# Nanobody substitutions against a DsrE/DsrF/TusD family protein

The target was a DsrE/DsrF/TusD sulfur relay family protein from Teredinibacter turnerae.

Target sequence: MRFLVSINAAPESATAQTSLEFTERLLQANHTITLLFFYADGVRNADSGSAISARWAALISQYSLTALCCSNSAAEHALTSAGSLTAGFEIGGIAQLTTTAAVDAERCVTFGTRTGHAAL

Starting nanobody, numbered sequentially along the chain: QVQLQESGGGLVQAGGSLRLSCTTSGLTSGTYVMSWFRQAPGEEREFVGAIMPATGETDYADSVKGRFTISRDNAKNTFYLQMNSLKTEDTAVYYCAALDLIYGPINILRTYWGQGTQVTVSS

The two are predicted to dock like this:
Amino acid sequence: MRFLVSINAAPESATAQTSLEFTERLLQANHTITLLFFYADGVRNADSGSAISARWAALISQYSLTALCCSNSAAEHALTSAGSLTAGFEIGGIAQLTTTAAVDAERCVTFGTRTGHAAL
Amino acid sequence: QVQLQESGGGLVQAGGSLRLSCTTSGLTSGTYVMSWFRQAPGEEREFVGAIMPATGETDYADSVKGRFTISRDNAKNTFYLQMNSLKTEDTAVYYCAALDLIYGPINILRTYWGQGTQVTVSS
Repeated sequence: MRFLVSINAAPESATAQTSLEFTERLLQANHTITLLFFYADGVRNADSGSAISARWAALISQYSLTALCCSNSAAEHALTSAGSLTAGFEIGGIAQLTTTAAVDAERCVTFGTRTGHAAL
Repeated sequence: QVQLQESGGGLVQAGGSLRLSCTTSGLTSGTYVMSWFRQAPGEEREFVGAIMPATGETDYADSVKGRFTISRDNAKNTFYLQMNSLKTEDTAVYYCAALDLIYGPINILRTYWGQGTQVTVSS
């Protein structure tokens, strides 16, 4: 199956760890990740200073994944300067998110909190 | 059930303006991305613009950037496309769409589509 995975969970959360493990298991089961999309606090998973970012980078490189950070969220977290994002992550707009969803992905899974406001 | 209904299409002269509306019902989560697509006869459906209310992110196709603006009502059940400086090339059926970013268990990805509204730009 073709999956769109979206993440708004901060890197220190158990939910962010679960999102990485879920993505890894999908790929090991021969599913396709059409897009990894990080927004709100989730963009901090791509911060080069966060421990989880290296694990994401390895997965992105191994499976040639497309990983986008929401432009507004990245700006709000000061992740738009050179060296701020871990290699493999890109700044992206929601045009690619919506086009991927309209044409390519079969499933969408969002990791984060509904009550964290970014979800609701 | 989710339903989207476009309105506001019609005939307009080049250089004119038109505002499309998309009325939504059954959207129970604040995690939707709302977008507009268009399709001219014999062509593939083309991305026009989108808004993600949770982050304030907007994005537009290069062909409409600076001319089209997406907005929503404060009540959050109506979604608009303001089209200014219209060109004959903007003639198409315009569709509103909602992408549901459901938090929780794996679901079938659902992009919800309206039935479309015709926009015709005459020279």

All structures, and all verdicts on whether a change helped, hurt or maintained binding, were computed rather than measured.

## CDR2 and the middle of CDR3

Asp100Trp+Tyr103Asp, both in CDR3, was predicted to leave binding about unchanged, so the starting design remained the template. Binder position 100 made no lasting contact as either aspartate or tryptophan. Tyr103 had lain against the target's Gly112, Thr113 and Arg114 and hydrogen-bonded to that glycine's backbone, whereas Asp103 only grazed the latter two. The tyrosine's hold on this loop seemed dispensable, at least alongside Trp100.

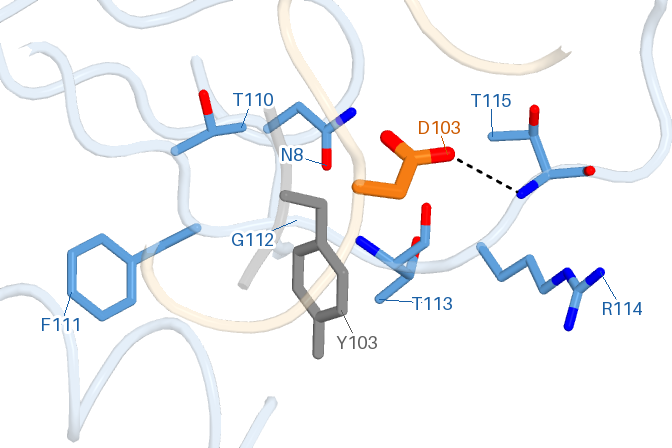
Tyr103Asp near target Gly112, Thr113 and Arg114, with the old side chain in gray, the new one in orange and target residues in blue. Here and below, any dashes link polar atoms that lie close in one sampled model; the text follows the consensus of the predictions, so the two can differ.

The CDR2 variant Ala50Asp+Ala54Gly was far less likely to bind, by the model, and was dropped. Ala50 had rested on target Ile94, while Ala54 only brushed target Ala118. The variant could not be placed reliably on the target. Burying a charge against isoleucine was a plausible cause, although the glycine could also have loosened the loop.

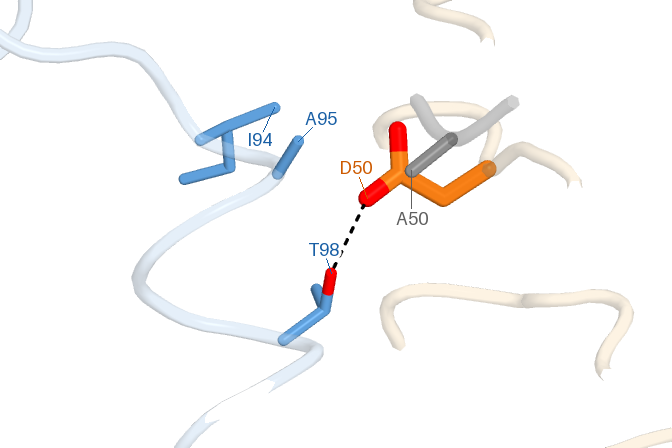
Ala50Asp with target Ile94, Ala95 and Thr98.

Glu57Tyr, also in CDR2, was about level with the template by the score and was not kept. The tyrosine retained the glutamate's packing against target Asn72 and Ile94, but lost target Cys70 and the hydrogen bond to the Asn72 backbone. Contacts elsewhere were traded: among them, binder Asp59 lost its bond to target Ile94, while Pro105 gained a backbone bond with target Gly112. The gains may have offset the losses.

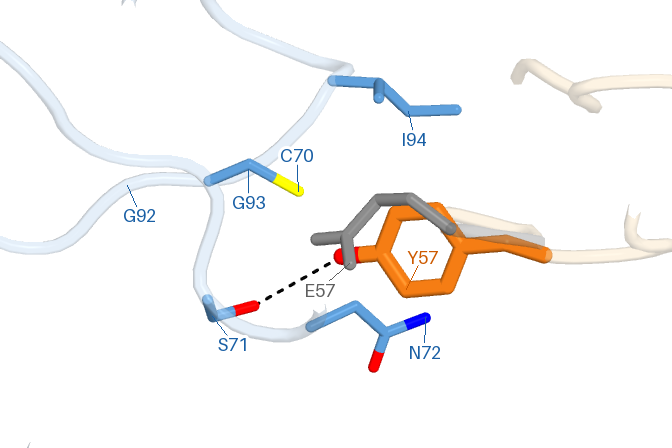
Glu57Tyr beside target Cys70, Asn72 and Ile94.

Met52Phe+Ala54Pro+Ile102Phe, spanning CDR2 and CDR3, was expected to preserve affinity, and the template stood. Phe52 covered target Tyr39 and Ile94 as methionine had, suggesting that this patch accepted either hydrophobic side chain. Pro54 only skimmed target Leu120. Phe102 reached target Arg114 and binder Tyr103 let go of target Thr113, with no net benefit.

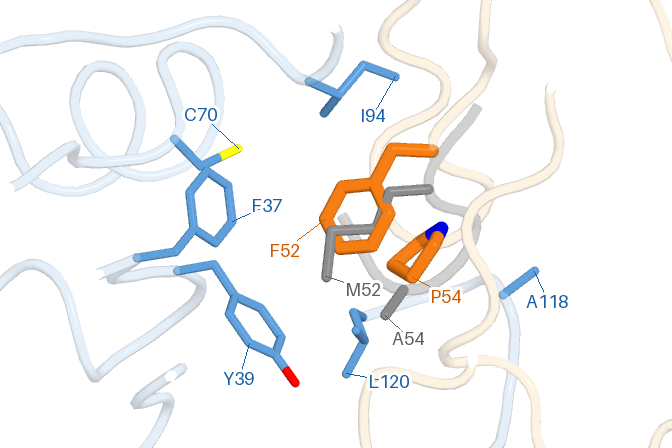
Met52Phe+Ala54Pro with target Tyr39, Ile94, Ala118 and Leu120.

Ala54Leu+Asp59Ile, in CDR2, was predicted to impair binding severely and was discarded. Asp59 had sat against target Gly93 and Ala95, hydrogen-bonding to the backbone of target Ile94 and Ala95. A carboxylate suits the exposed backbone amides at the start of a helix, and an isoleucine side chain cannot accept their bonds. That loss could explain why no dependable complex emerged, though Leu54 may have contributed.

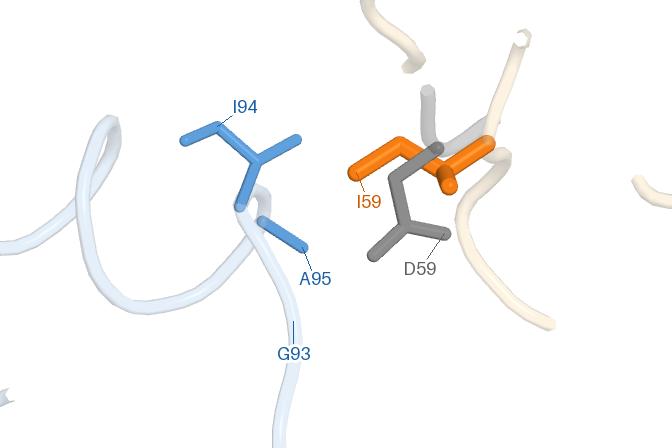
Asp59Ile beside target Gly93, Ile94 and Ala95.

Thr55Leu+Asp59Glu, again in CDR2, was superior by the score and became the template. Leu55 kept the threonine's contact with target Cys70 and its backbone bond to target Asn72, and also reached target Tyr39. Glu59 reproduced the aspartate's contacts, while binder Val33 gained packing against target Ile94. Fuller coverage of this hydrophobic patch was a likely benefit, but neither substitution was tested alone.

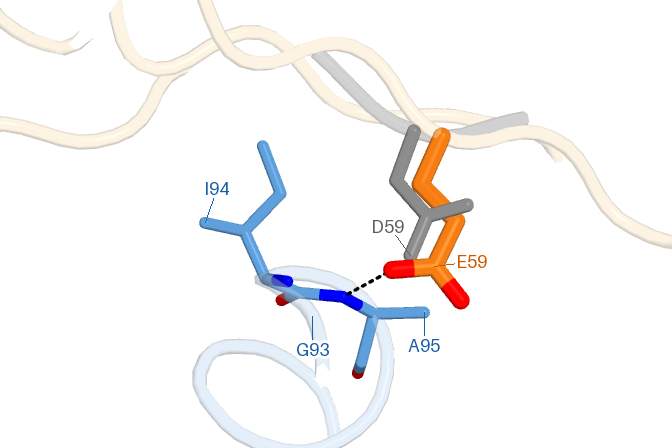
Asp59Glu beside target Gly93, Ile94 and Ala95.

Ala54Tyr+Ile102Thr+Gly104Arg, across CDR2 and CDR3, was expected to reduce affinity sharply relative to the new template and was rejected. Tyr54 met target Ala118 and Ala119, where alanine had held no stable contact. Thr102 lost a faint contact with target Thr110, and Arg104, like the glycine, only grazed it. Despite some gains elsewhere, binder Met52 and Leu55 both left target Tyr39, and Val33 left target Ile94. Contact with the target's tail apparently could not replace that hydrophobic packing.

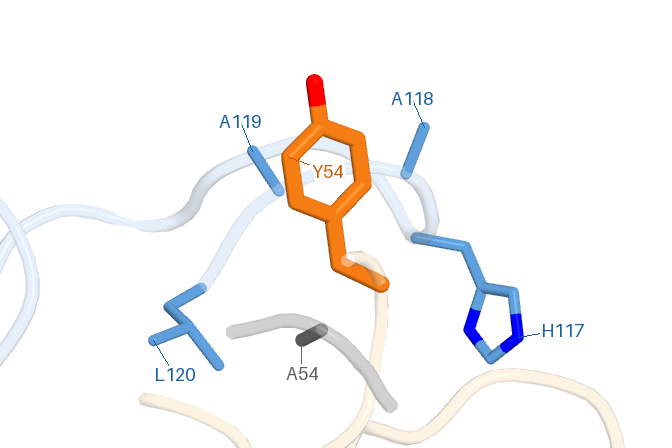
Ala54Tyr with target His117, Ala118, Ala119 and Leu120.

## CDR1 and the CDR2 turn

Val33Phe+Leu55Ile, in CDR1 and CDR2, was inferior by the score and was not carried forward. Phe33 lay on target Leu97 and Thr98 instead of Ile94, and the binder shifted. Ile55 lost the leucine's packing against target Tyr39 and Cys70, and both it and Gly56 lost their backbone bonds to target Asn72. Either the bulky ring or isoleucine's branching near the backbone could have displaced CDR2. New contacts, such as binder Phe37 with target Thr99, did not compensate.

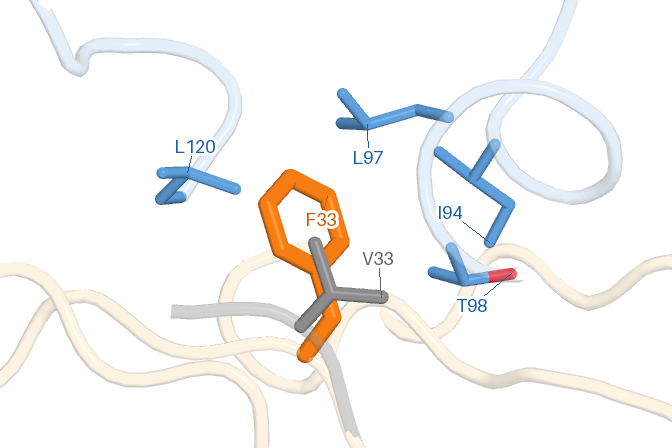
Val33Phe among target Ile94, Leu97, Thr98 and Leu120.

With Ser29Met+Ala54Asp, in the same two loops, the design was less likely to bind, by the model, and the template was retained. Binder position 29 had no lasting contact before or after. Asp54 lightly touched the target loop from Thr113 to Thr115 as the binder moved. Some contacts were gained, but Leu55 lost target Tyr39 and its bond to target Asn72, and Val33 lost target Ile94. The cost again seemed to lie in disturbing this patch.

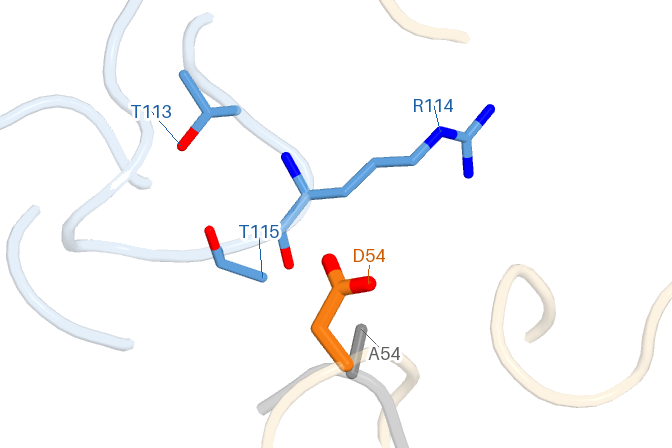
Ala54Asp near target Thr113, Arg114 and Thr115, with the old binder laid onto the new pose.

Pro53Leu+Asn107Ser, in CDR2 and CDR3, was predicted to impair binding and was set aside. Neither residue at binder position 53 held a stable contact, and both at 107 only brushed the target around Cys108. However, Leu55 and Gly56 lost their backbone bonds to target Asn72, and Glu57 came away from target Cys70. The rigid proline may have shaped the CDR2 turn for those contacts, although the serine's effect could not be separated.

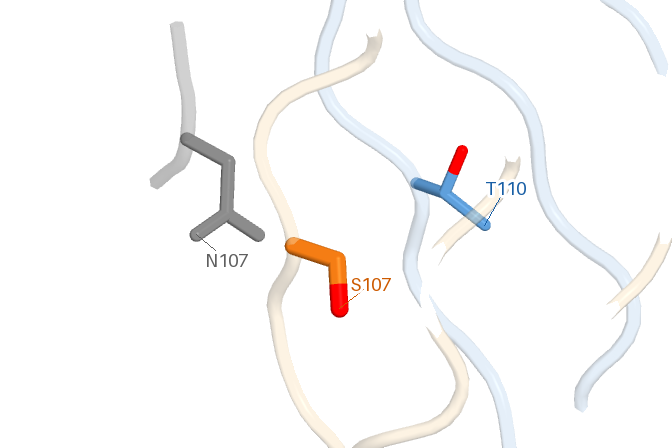
Asn107Ser near target Thr110, with the old binder superimposed on the new pose.

## CDR3 and the target's last strand

Ile108Asn, in CDR3, made no appreciable difference to predicted binding and was not adopted. Isoleucine had only grazed target Arg107, whereas asparagine hydrogen-bonded to it. Backbone bonds also appeared from binder Asn107 to target Cys108 and from binder Leu109 to target Glu106. The contacts did not explain why these additions brought no advantage.

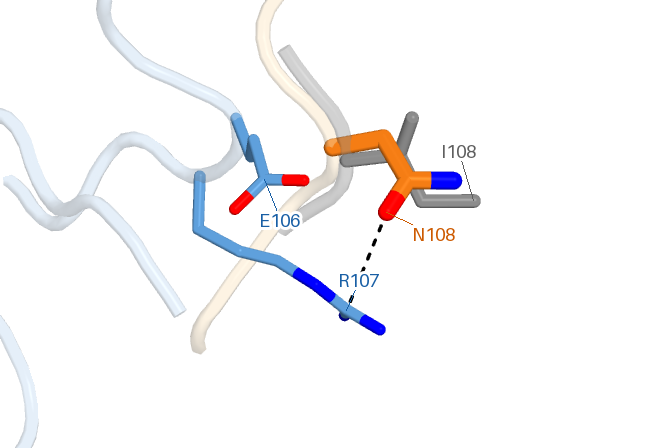
Ile108Asn beside target Glu106 and Arg107.

Leu109Ala, at the next CDR3 position, was expected to enhance affinity greatly, and this variant became the template. Leucine had leaned on target Ala101, in a helix. Alanine instead formed a backbone-to-backbone hydrogen bond with target Cys108, in the strand. Binder Gly104 gained a similar bond with target Gly112, while Tyr103 stopped packing there. As the only substitution, it earned the credit: removing bulk probably let CDR3 settle more closely along the strand.

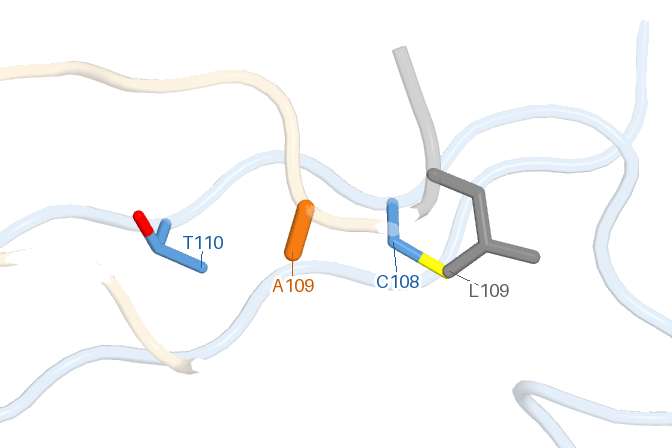
Leu109Ala near target Cys108 and Thr110, with the old binder overlaid on the new pose.

Glu59Asp+Ile102Gly+Tyr103Leu, in CDR2 and CDR3, was predicted to improve binding and replaced the template. The restored Asp59 kept the bonds to the target helix and added packing against target Ile94. Gly102 gave up a marginal contact with target Thr110, and Leu103 kept target Thr115 but not Arg114. Nearby, binder Leu101 gained a backbone bond to target Thr110 and Ala109 nestled against target Cys108, although Gly104 lost its bond to target Gly112. A more flexible CDR3 may have fitted the strand better, but no substitution was isolated.

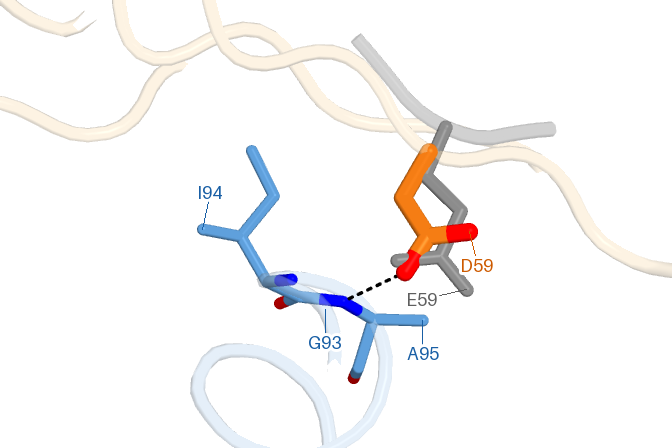
Glu59Asp beside target Gly93, Ile94 and Ala95.

## The target's helices and C-terminal tail

Leu99Arg, near the start of CDR3, was inferior to this template by the score, so leucine stayed. Leucine had contacted both Leu97 and Ala101 on the target helix, while arginine retained only the alanine. Binder Val33 also lost target Ile94, though Ala50 gained target Thr98. A long, charged side chain was presumably a poor match for this nonpolar surface.

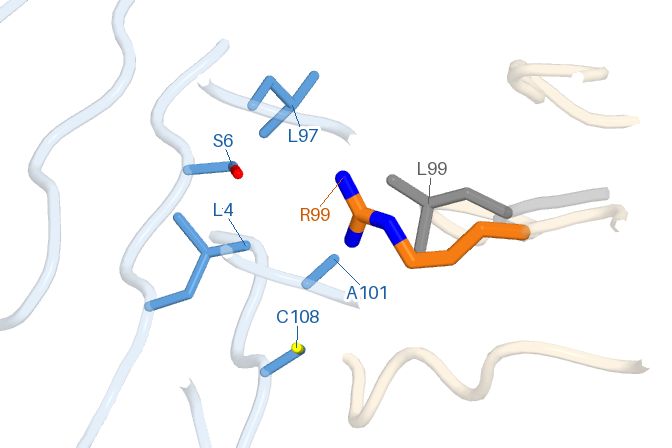
Leu99Arg among target Leu4, Leu97, Ala101 and Cys108.

Glu57Asp+Leu103Gly, in CDR2 and CDR3, was about as likely to bind as the template, by the model, and was not taken up. The shorter Asp57 still touched target Asn72 and Ile94, but lost target Cys70 and the hydrogen bonds to target Ser71 and Asn72. Gly103 only skimmed the target loop around Thr115, where leucine had packed. As in earlier variants, the bonds from position 57 and the side chain at 103 appeared expendable.

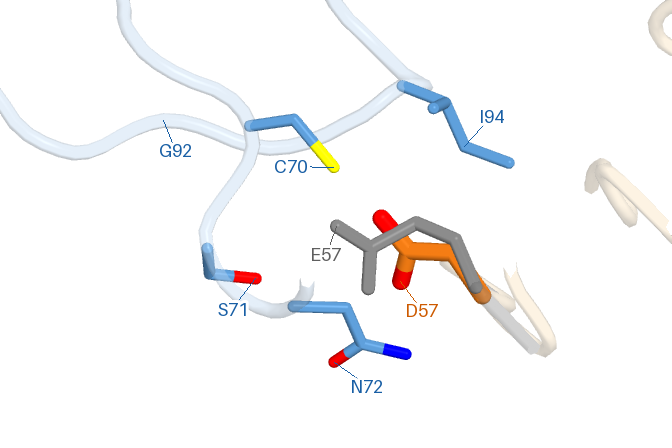
Glu57Asp with target Cys70, Ser71, Asn72 and Ile94.

Ser29Gly, in CDR1, was expected to leave affinity essentially unchanged, and the template kept its serine. Only a glancing contact with target His117 disappeared, consistent with a position at the rim of the interface.

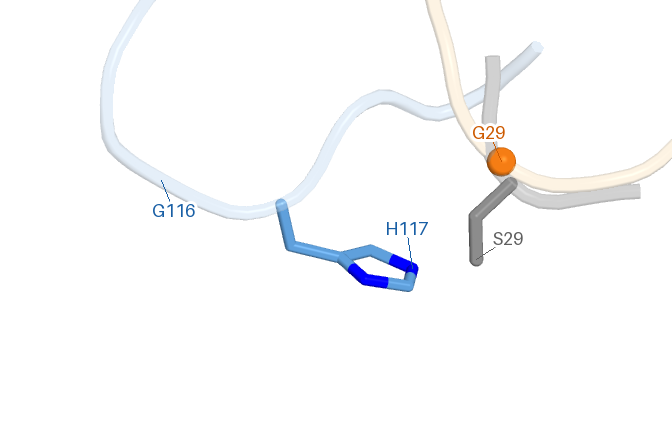
Ser29Gly near target Gly116 and His117.

Ser29Tyr+Ser35Arg+Asn107Tyr, across CDR1 and CDR3, was far inferior by the score and was dropped. Tyr29 reached target Ala119, and Tyr107 preserved the asparagine's backbone bond with target Thr110. Arg35 pressed against target Thr98, which serine had hardly touched, and the binder's framework Trp113 lost target Ala102. A large, charged residue crowding the helix was a plausible cause, though either tyrosine could have shared the blame.

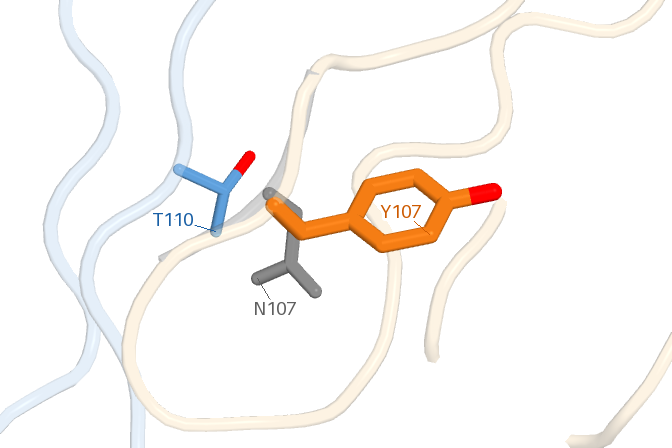
Asn107Tyr beside target Thr110.

## The whole interface

The best design was the template produced by Glu59Asp+Ile102Gly+Tyr103Leu. It differed from the start by Thr55Leu+Ile102Gly+Tyr103Leu+Leu109Ala, was far superior to it by the score, and had a confidently predicted interface.

Final sequence: QVQLQESGGGLVQAGGSLRLSCTTSGLTSGTYVMSWFRQAPGEEREFVGAIMPALGETDYADSVKGRFTISRDNAKNTFYLQMNSLKTEDTAVYYCAALDLGLGPINIARTYWGQGTQVTVSS

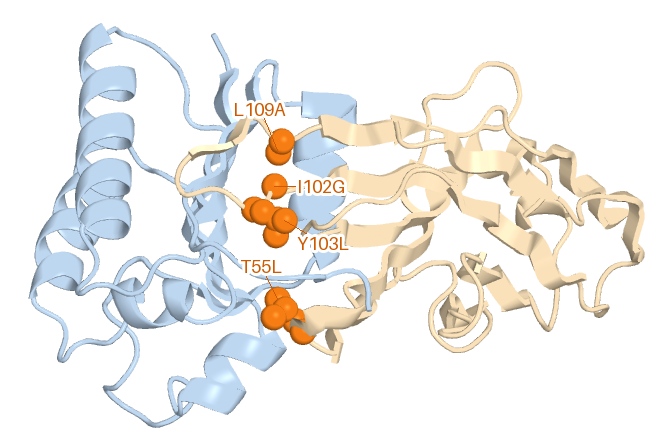
The final complex, with the target in pale blue, the binder in pale orange and side chains that differ from the start as orange spheres.

The predictions favored hydrophobic coverage of target Tyr39 and the helix running from Ile94 to Ala102. Binder Val33, Ala50 and Met52 gathered around target Ile94, while Met52, Leu55 and Leu101 covered target Tyr39. Phenylalanine was tolerated at binder position 52, and leucine was preferred to arginine at 99. The binder's framework Phe37, Phe47 and Trp113, which were never varied, added aromatic packing along the helix.

The favored polar contacts mostly involved the target's backbone. An acidic residue at binder position 59, either aspartate or glutamate, bonded to the start of that helix. A small alanine at 109 gave the clearest single gain, and in the final model the backbones of binder Pro105, Asn107 and Ala109 paired with target Gly112, Thr110 and Cys108. The predictions also favored a CDR2 turn that kept the backbones of Leu55 and Gly56 bonded to target Asn72. Binder positions 57 and 103 accepted varied side chains.

The predictions disfavored variants that put charge against the helix face at binder positions 35, 50 or 99, removed the carboxylate at 59, or pulled CDR2 away from target Tyr39 and Asn72. Of these, only the change at 99 was tested alone. Extra contacts with the target's tail, or extra hydrogen bonds, did not by themselves ensure better predicted binding.